# Nanobody substitutions at an acidic, helical protein surface

A surface that mixes glutamates with nonpolar side chains poses a chemical problem: a binder must cover the greasy patches without burying carboxylates that lack a partner. The target here is a resolvase HTH domain-containing protein, or possibly one domain of it, from an unclassified Candidatus Omnitrophota bacterium. All structures are predicted, and every verdict on binding is computed from them, not measured.

Target sequence: MTEQGKWNHRIISIVREGQTLDEARRIRPKPPKTYRNPIFRAKEYARMIESGLAKNESDLARKVGISRVRIWQYTSLLELDPSLVKAVEALGDPMPKRLITERQLRKMLKDPKEQDNFRKNLQEIA

Starting nanobody (VHH): DVQLQASGGGSVQAGGSLRLSCVASQNISDFYSMGWYRQVPGSQRERVALISEEGTTYAGSVEGRFTISRDNAKNSIYLQMNNLKPEDSAVYYCRAFKYRHYWGQGTQVTVSS

Backbone model:
């Protein structure tokens, strides 16, 4: 085996191995998962109805491709105490992790103690 | 626009009763809910009672003593406040909700011991 033949095998191996190891693994890191803030969605839906971009909740549901009930579940969140709405807004949109969900906020609509407890927890996190 | 007129506040001794009234300028069935909030100086306005098509809800501190009711024919809601305590002293606000909060003027409730 001459060095030339060995060199040719190494070149082919290196190119294939390099391509196989790094490029086959490619590597496009998955973007970080983000979560829409439910209050931002709620305000967006409310604004579209109030401005006339959507005629009503049914029309909005058709335009955004979700059920009328889901539109309602979001817009009803704006009934939370204004100080809590502002505190949740301060988390930003999108959120980098699942700090709060629509379901959690909807539960708080019916229980003032839950609103107080959550507001306290948000202040500690800030 | 939306106008809410609250009345019925006043001074009473502890153990007494008051009835608050709130008249809306438009049909109250147009709102998703209505309710009463209260505020003492230096504190956030807090929810006292709500009424909607789904029923009524109350703050824990007033449950069993306060009753919210609605009369669609008079475009009004009411808050019957029984067994009043000094800690119930506050300005009481009528509130309507549809996509945002609409507030009435306050009515003062003062409970002396």
């Amino acid at each position: 085996m001459t060095e030339q033949g060995k060199w040719n095998h190494r070149i082919i191996s290196i190119v294939r191995e390099g391509q196989t190891l790094d490029e086959a693994r490619r590597i496009r890191p998955k973007p970080p998962k983000t979560y829409r803030n439910p209050i931002f969605r709620a305000k967006e839906y409310a604004r579209m109805i109030e401005s006339g971009l959507a005629k009503n909740e049914s029309d909005l549901a058709r335009k955004v491709g979700i059920s009328r009930v889901r539109i309602w579940q979001y817009t009803s969140l704006l009934e939370l105490d204004p100080s809590l709405v502002k505190a949740v807004e301060a988390l930003g949109d999108p959120m980098p992790k699942r700090l709060i969900t629509e379901r959690q906020l909807r539960k708080m609509l019916k229980d003032p103690k839950e609103q107080d407890n959550f507001r306290k927890n948000l202040q500690e996190i800030a | 626009d939306v106008q809410l007129q609250a009345s019925g506040g006043g001074s009473v001794q502890a153990g007494g009763s008051l009835r608050l009234s709130c008249v809306a300028s438009q049909n109250i069935s147009d709102f998703y809910s209505m309710g009463w909030y209260r505020q003492v100086p230096g504190s956030q306005r807090e929810r006292v009672a709500l009424i909607s098509e789904e029923g009524t809800t109350y703050a824990g501190s007033v449950e069993g003593r306060f009753t919210i009711s609605r009369d669609n024919a008079k475009n009004s809601i009411y808050l019957q406040m029984n067994n009043l305590k000094p800690e119930d002293s506050a300005v009481y606000y009528c509130r309507a909700f549809k996509y945002r909060h609409y507030w009435g003027q306050g009515t003062q409730v003062t409970v002396s011991s």

Residues are numbered sequentially along each chain, not by an antibody scheme. Each mutant is made from, and compared with, the current lead, which is initially the starting nanobody.

## The surface around target E79 and T75

The first substitution is R to F at position 95, in CDR3, where the arginine lies against target E79 and forms a salt bridge with it. The mutant is expected to be a much weaker binder. No reliable complex emerges, probably because a phenyl ring offers the carboxylate neither charge nor hydrogen bonds.

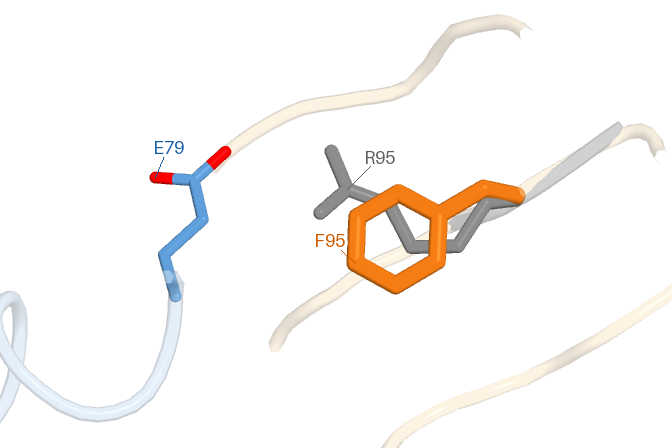
R to F at position 95 near target E79, overlaid on the earlier pose, with the old side chain gray, the new one orange and target residues blue. Dashes in these pictures mark polar contacts in a single prediction; the text follows the consensus of the predictions, so the two can differ.

In CDR1, S33 hydrogen-bonds to the same target glutamate. With S to D at position 33, the nanobody is far less likely to bind, by the model. Its placement becomes uncertain, as might follow from replacing a hydrogen-bond donor with a charge that repels E79.

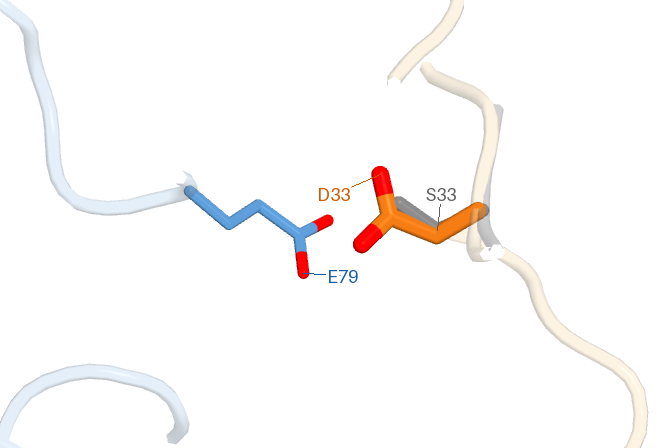
S to D at position 33 near target E79, overlaid on the earlier pose.

F to L at position 97 alters a CDR3 residue that rests on target L78 and E79. A much weaker binder is expected, and the model finds no convincing arrangement. Leucine is still hydrophobic, but may be unable to cover the same area as a flat ring.

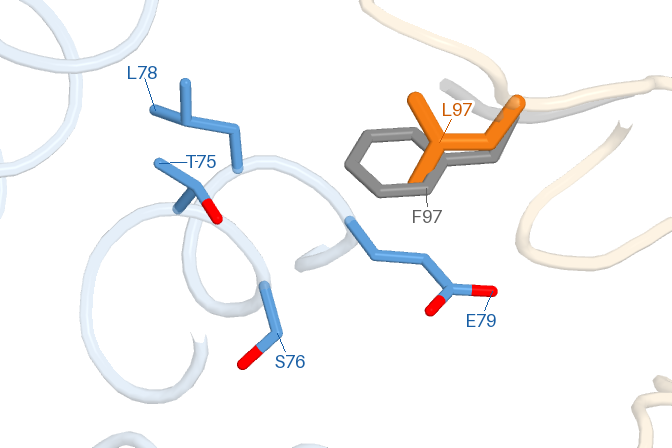
F to L at position 97 near target T75, S76, L78 and E79, overlaid on the earlier pose.

The nanobody's Y99 lies against target A46, I49, E50 and T75 and hydrogen-bonds to E57. Y to D at position 99 makes binding far less likely, by the model. The complex is no longer well defined; aspartate presumably gives up the nonpolar contact while bringing negative charge close to E50 and E57.

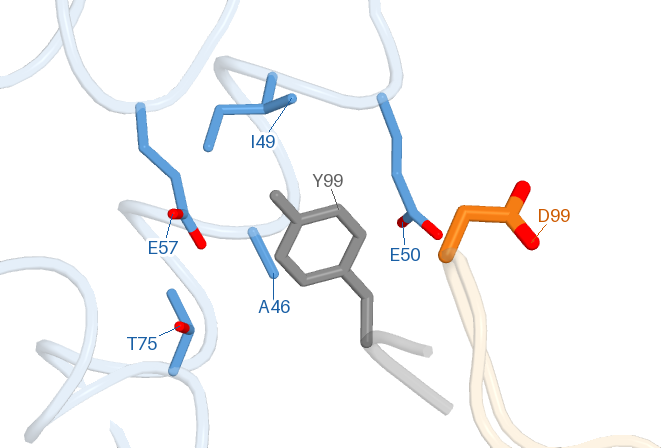
Y to D at position 99 near target A46, I49, E50, E57 and T75, overlaid on the earlier pose.

F to Y at position 97 adds a hydroxyl to the ring that contacts target L78 and E79. This mutant is expected to be a much weaker binder. It has no dependable pose, which suggests that aromaticity is insufficient and that the site may lack room or a partner for the hydroxyl.

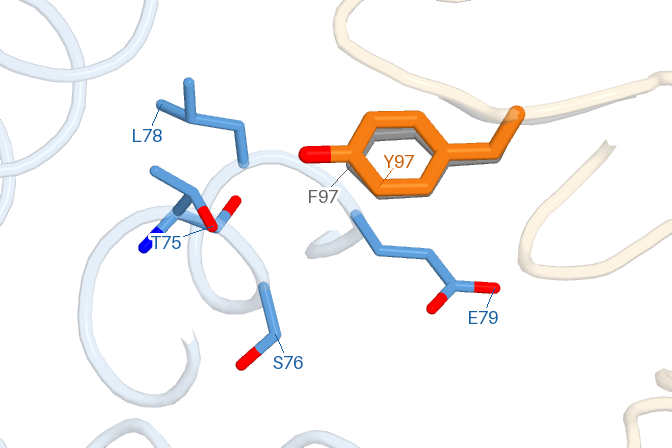
F to Y at position 97 near target T75, S76, L78 and E79, overlaid on the earlier pose.

## CDR1 and CDR3

F to L at position 31 changes a CDR1 residue with no persistent contact to the target. The mutant is expected to be a much stronger binder and becomes the current lead. L31 also stays off the target, but its neighbor Y32 now lies against target T75 and S76. Meanwhile, the nanobody's H101 loses its hydrogen bond to the backbone of target L80 and its contact with P82. The benefit appears indirect, perhaps because the smaller side chain lets CDR1 settle differently.

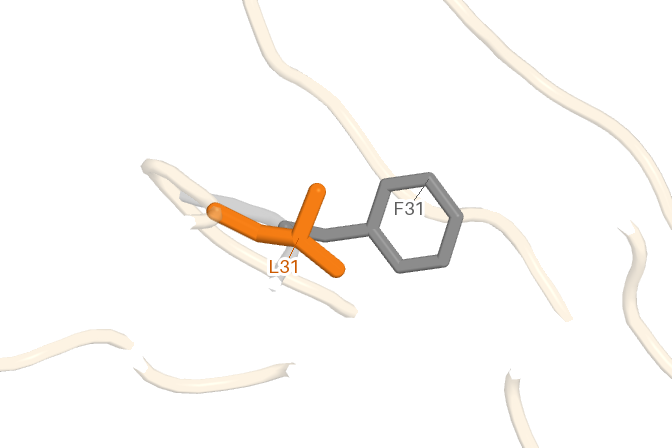
F to L at position 31, with no target residue close enough to be drawn.

On this L31 background, F to G at position 97 removes the side chain that meets target L78 and E79. Binding is far less likely, by the model, and no trustworthy complex forms. Lost packing and a floppier loop may both contribute. Together with leucine and tyrosine, this points to a close fit for phenylalanine.

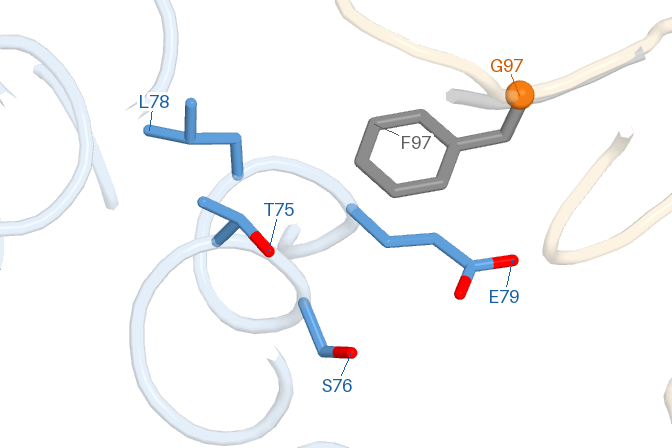
F to G at position 97 near target T75, S76, L78 and E79, overlaid on the earlier pose.

In the current lead, H101 of CDR3 hydrogen-bonds to the backbone of target L78 and rests against E79. H to F at position 101 is expected to give a much weaker binder. The model cannot place it with confidence, possibly because the new ring has no nitrogen to make the backbone hydrogen bond.

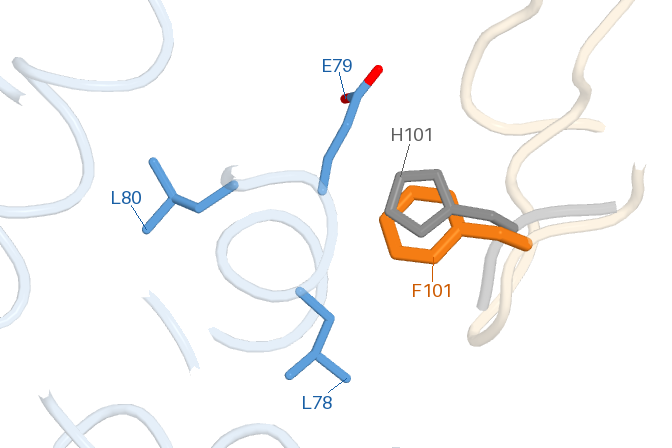
H to F at position 101 near target L78, E79 and L80, overlaid on the earlier pose.

The nanobody's Y32 now hydrogen-bonds to target E57 and T75 and lies against both, as well as W72 and S76. The mutant with Y to H at position 32 is far less likely to bind, by the model. Histidine keeps only the W72 contact, and the nanobody's E54 loses its own contact with that tryptophan. The smaller ring probably cannot span the distance that tyrosine covers.

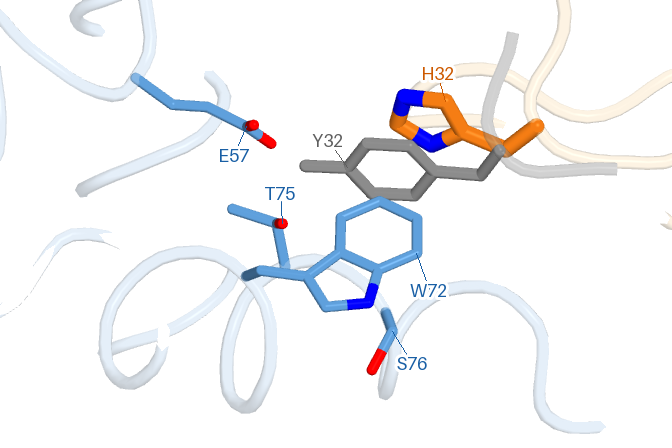
Y to H at position 32 near target E57, W72, T75 and S76.

H to K at position 101 puts a flexible cation in place of the ring that contacts target E79 and the L78 backbone. The expected result is a much weaker binder, with no reliable pose. Since neither lysine nor phenylalanine substitutes, the site seems to suit histidine's combination of compact shape and polarity.

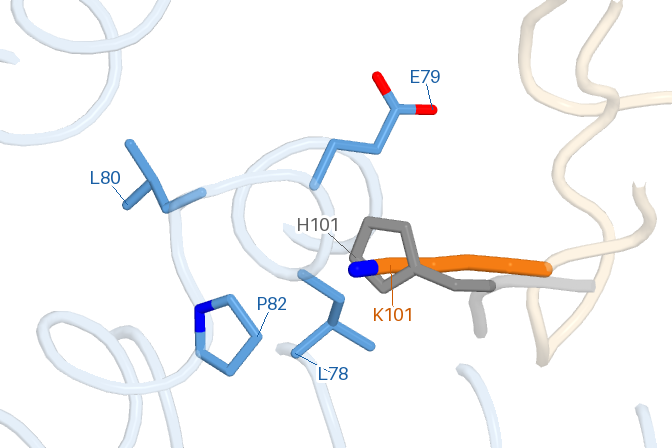
H to K at position 101 near target L78, E79, L80 and P82.

R to L at position 95 replaces the arginine that lies against target E79 and pairs with its charge. By the model, this mutant is far less likely to bind. L95 makes no lasting target contact, and the interface shifts: the nanobody's Y37 meets target D81 and P82, and its E54 forms a salt bridge with target K110. Its Y32 loses packing against E57 and all contact with T75. As with phenylalanine, the likely cause is the missing salt bridge to E79.

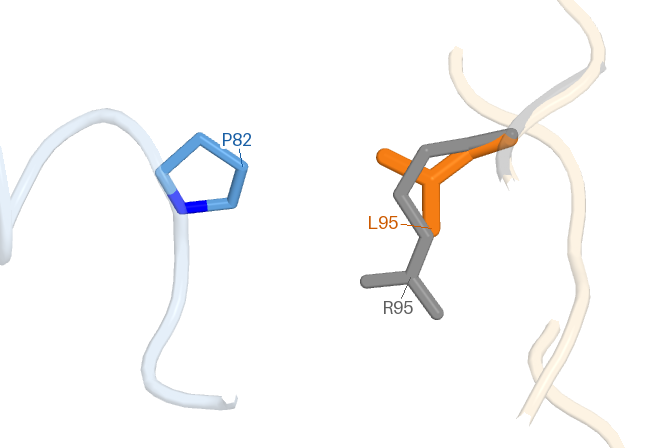
R to L at position 95 near target P82, with the old binder overlaid on the new pose.

K to P at position 98 affects a CDR3 lysine that has no consistent target contact. A much weaker binder is expected. The pose is unresolved, and lost contacts cannot explain the result, although proline could distort the loop between the nanobody's F97 and Y99.

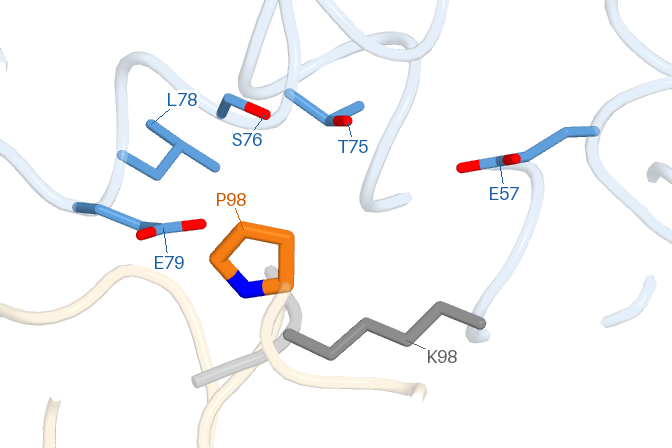
K to P at position 98 near target E57, T75, S76, L78 and E79.

K to L at position 98 exchanges the same noncontacting lysine for a residue without proline's backbone restriction. Binding is far less likely, by the model, again without a credible pose. Proline's rigidity therefore cannot account for both results. Both mutants lose a positive charge near an acidic surface, a possible but unproven explanation.

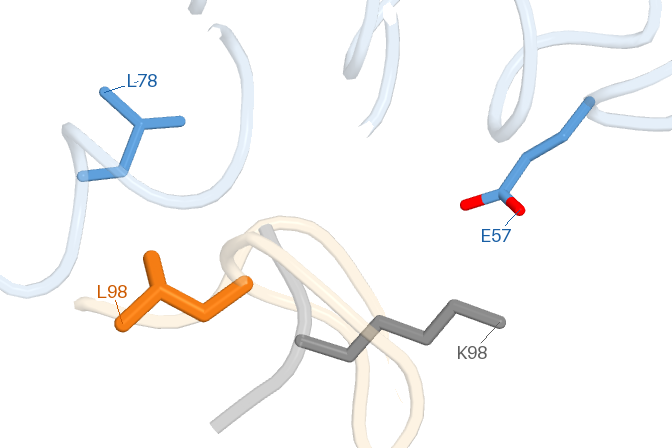
K to L at position 98 near target E57 and L78.

## The surface around target W72

Y to L at position 32 replaces the ring that contacts target E57, W72, T75 and S76, along with the hydroxyl available for hydrogen bonding. The mutant is expected to be a much weaker binder. L32 holds no regular contact, and the nanobody's E54 leaves W72. Its R47 and H101 gain hydrogen bonds to the backbone of target E79 and L80, respectively, and H101 meets P82. These apparently cannot replace tyrosine's reach across the site.

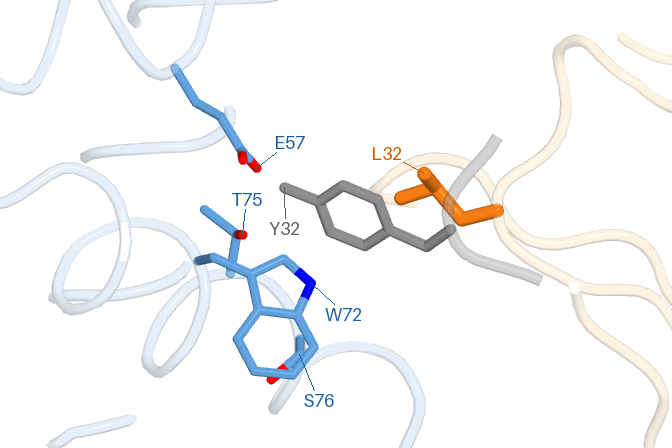
Y to L at position 32 near target E57, W72, T75 and S76.

In CDR2, E54 rests against target W72. Shortening it, with E to D at position 54, leaves the nanobody far less likely to bind, by the model. D54 only grazes target K110, and the nanobody's Y32 loses its packing against E57. The charge is unchanged, so glutamate's extra methylene is probably what lets it reach the tryptophan.

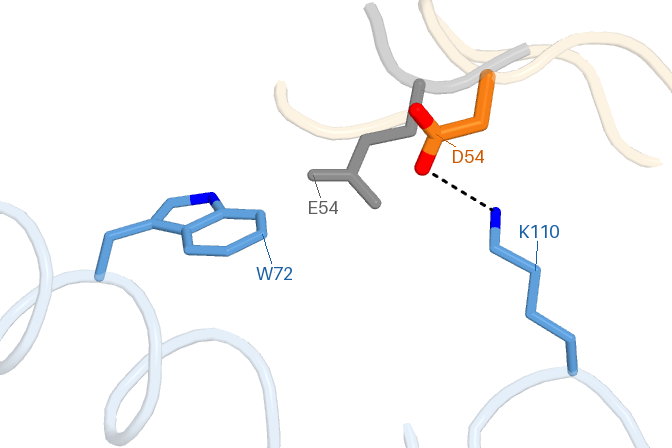
E to D at position 54 near target W72 and K110.

## CDR2 and target E79

L to R at position 50 changes a CDR2 leucine that only brushes target E79. This mutant is expected to be a stronger binder and becomes the current lead. R50 forms a salt bridge with E79. The nanobody's R95 keeps its salt bridge but no longer packs against that glutamate, and H101 loses its hydrogen bond to the target L78 backbone. The added charge pairing appears to outweigh those losses.

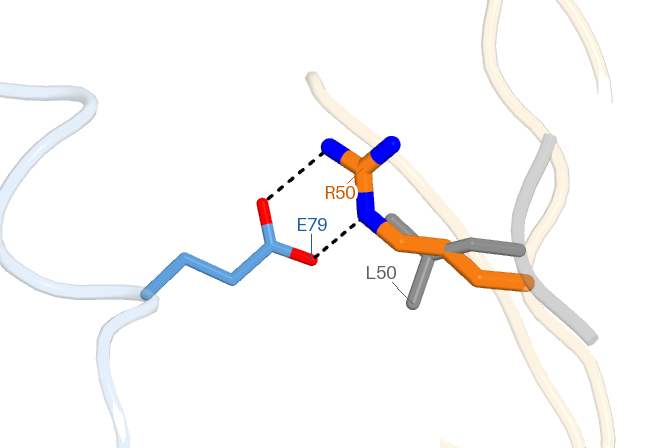
L to R at position 50 near target E79.

R to Y at position 50 then exchanges the arginine paired with target E79 for a neutral hydrogen-bond donor. Binding is less likely, by the model. Y50 hydrogen-bonds to E79 and lies against it, while the nanobody's E54 gains a salt bridge with target K110. A neutral donor seems to serve this carboxylate less well than a cation.

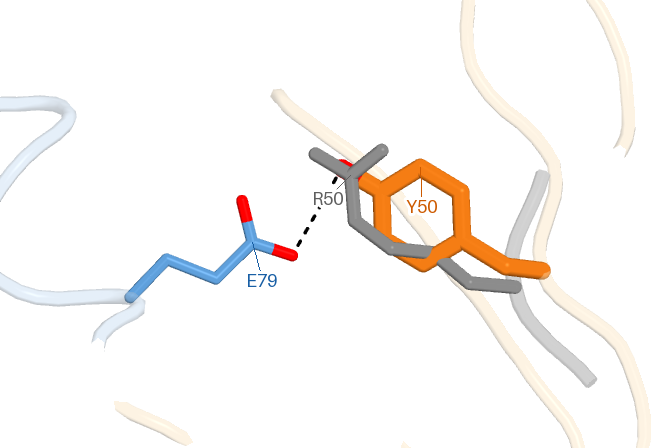
R to Y at position 50 near target E79.

## The aromatic residues facing target E57 and T75

Y to F at position 99 removes the hydroxyl that bonds to target E57 from the ring that covers A46, I49, E50 and T75. The mutant is about as likely to bind, by the model, and the current lead is retained. F99 keeps all of that packing without the hydrogen bond. Taken with the aspartate result, this suggests that the ring matters more than its hydroxyl.

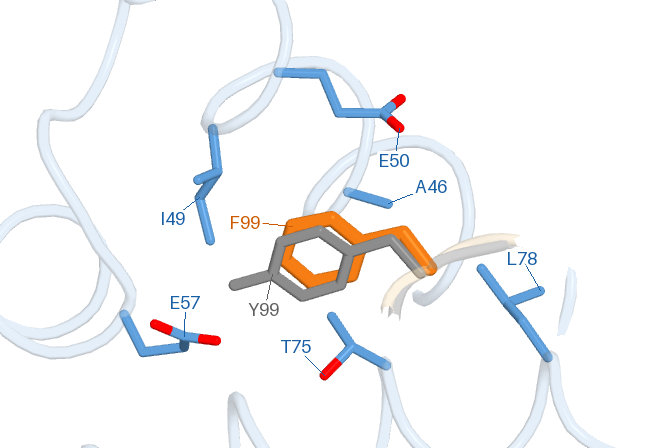
Y to F at position 99 near target A46, I49, E50, E57, T75 and L78.

Y to L at position 32 is also made with R50 present, where the tyrosine hydrogen-bonds to target E57 and T75 and lies against W72, T75 and S76. A much weaker binder is expected. L32 makes only glancing contact with W72. The nanobody's R95 regains packing against target E79, and H101 hydrogen-bonds to the backbone of L78 and E79. Even with R50, contacts in that region seem unable to make up for the tyrosine.

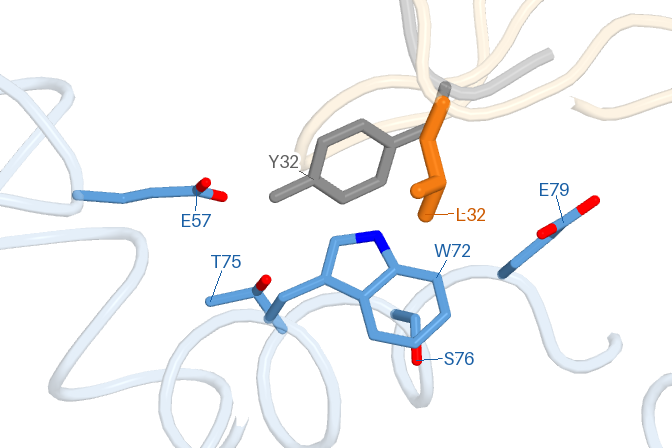
Y to L at position 32 near target E57, W72, T75, S76 and E79.

## What the target wants from a binder

The best design overall carries F to L at position 31 and L to R at position 50. It has a confidently predicted interface and is expected to be a much stronger binder than the starting nanobody.

Final sequence: DVQLQASGGGSVQAGGSLRLSCVASQNISDLYSMGWYRQVPGSQRERVARISEEGTTYAGSVEGRFTISRDNAKNSIYLQMNNLKPEDSAVYYCRAFKYRHYWGQGTQVTVSS

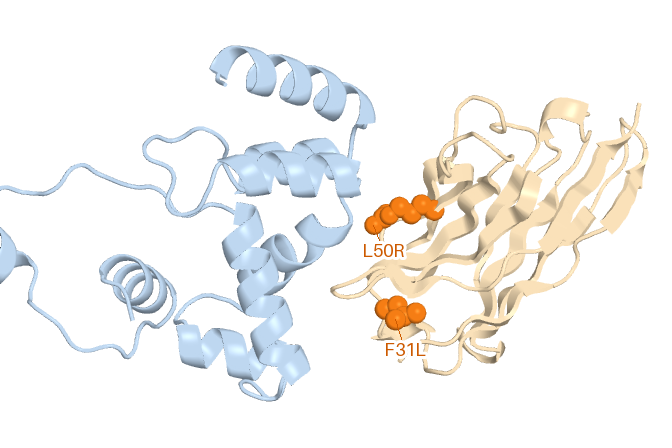
The whole final complex, with the target pale blue, the binder pale orange and side chains that differ from the start as orange spheres.

The predictions favor surrounding target E79 with cations and hydrogen-bond donors: arginines at nanobody positions 50 and 95, serine at 33, and histidine alongside at 101. The nanobody's R100 also pairs with target E50, although no mutant tests it.

They also favor aromatic side chains fitted to each patch. Nanobody position 32 suits tyrosine, which links target E57, W72, T75 and S76. Position 97 suits phenylalanine against L78 and E79, while position 99 accepts tyrosine or phenylalanine over A46, I49, E50 and T75. Glutamate at 54 supplies the length to reach W72. Among residues without direct contacts, leucine is preferred to phenylalanine at 31, and lysine to proline or leucine at 98.

By the model, the changes to avoid are aspartate facing the target's glutamates, nonpolar replacements for R95, smaller side chains at 32, 54 or 97, and an added hydroxyl at 97.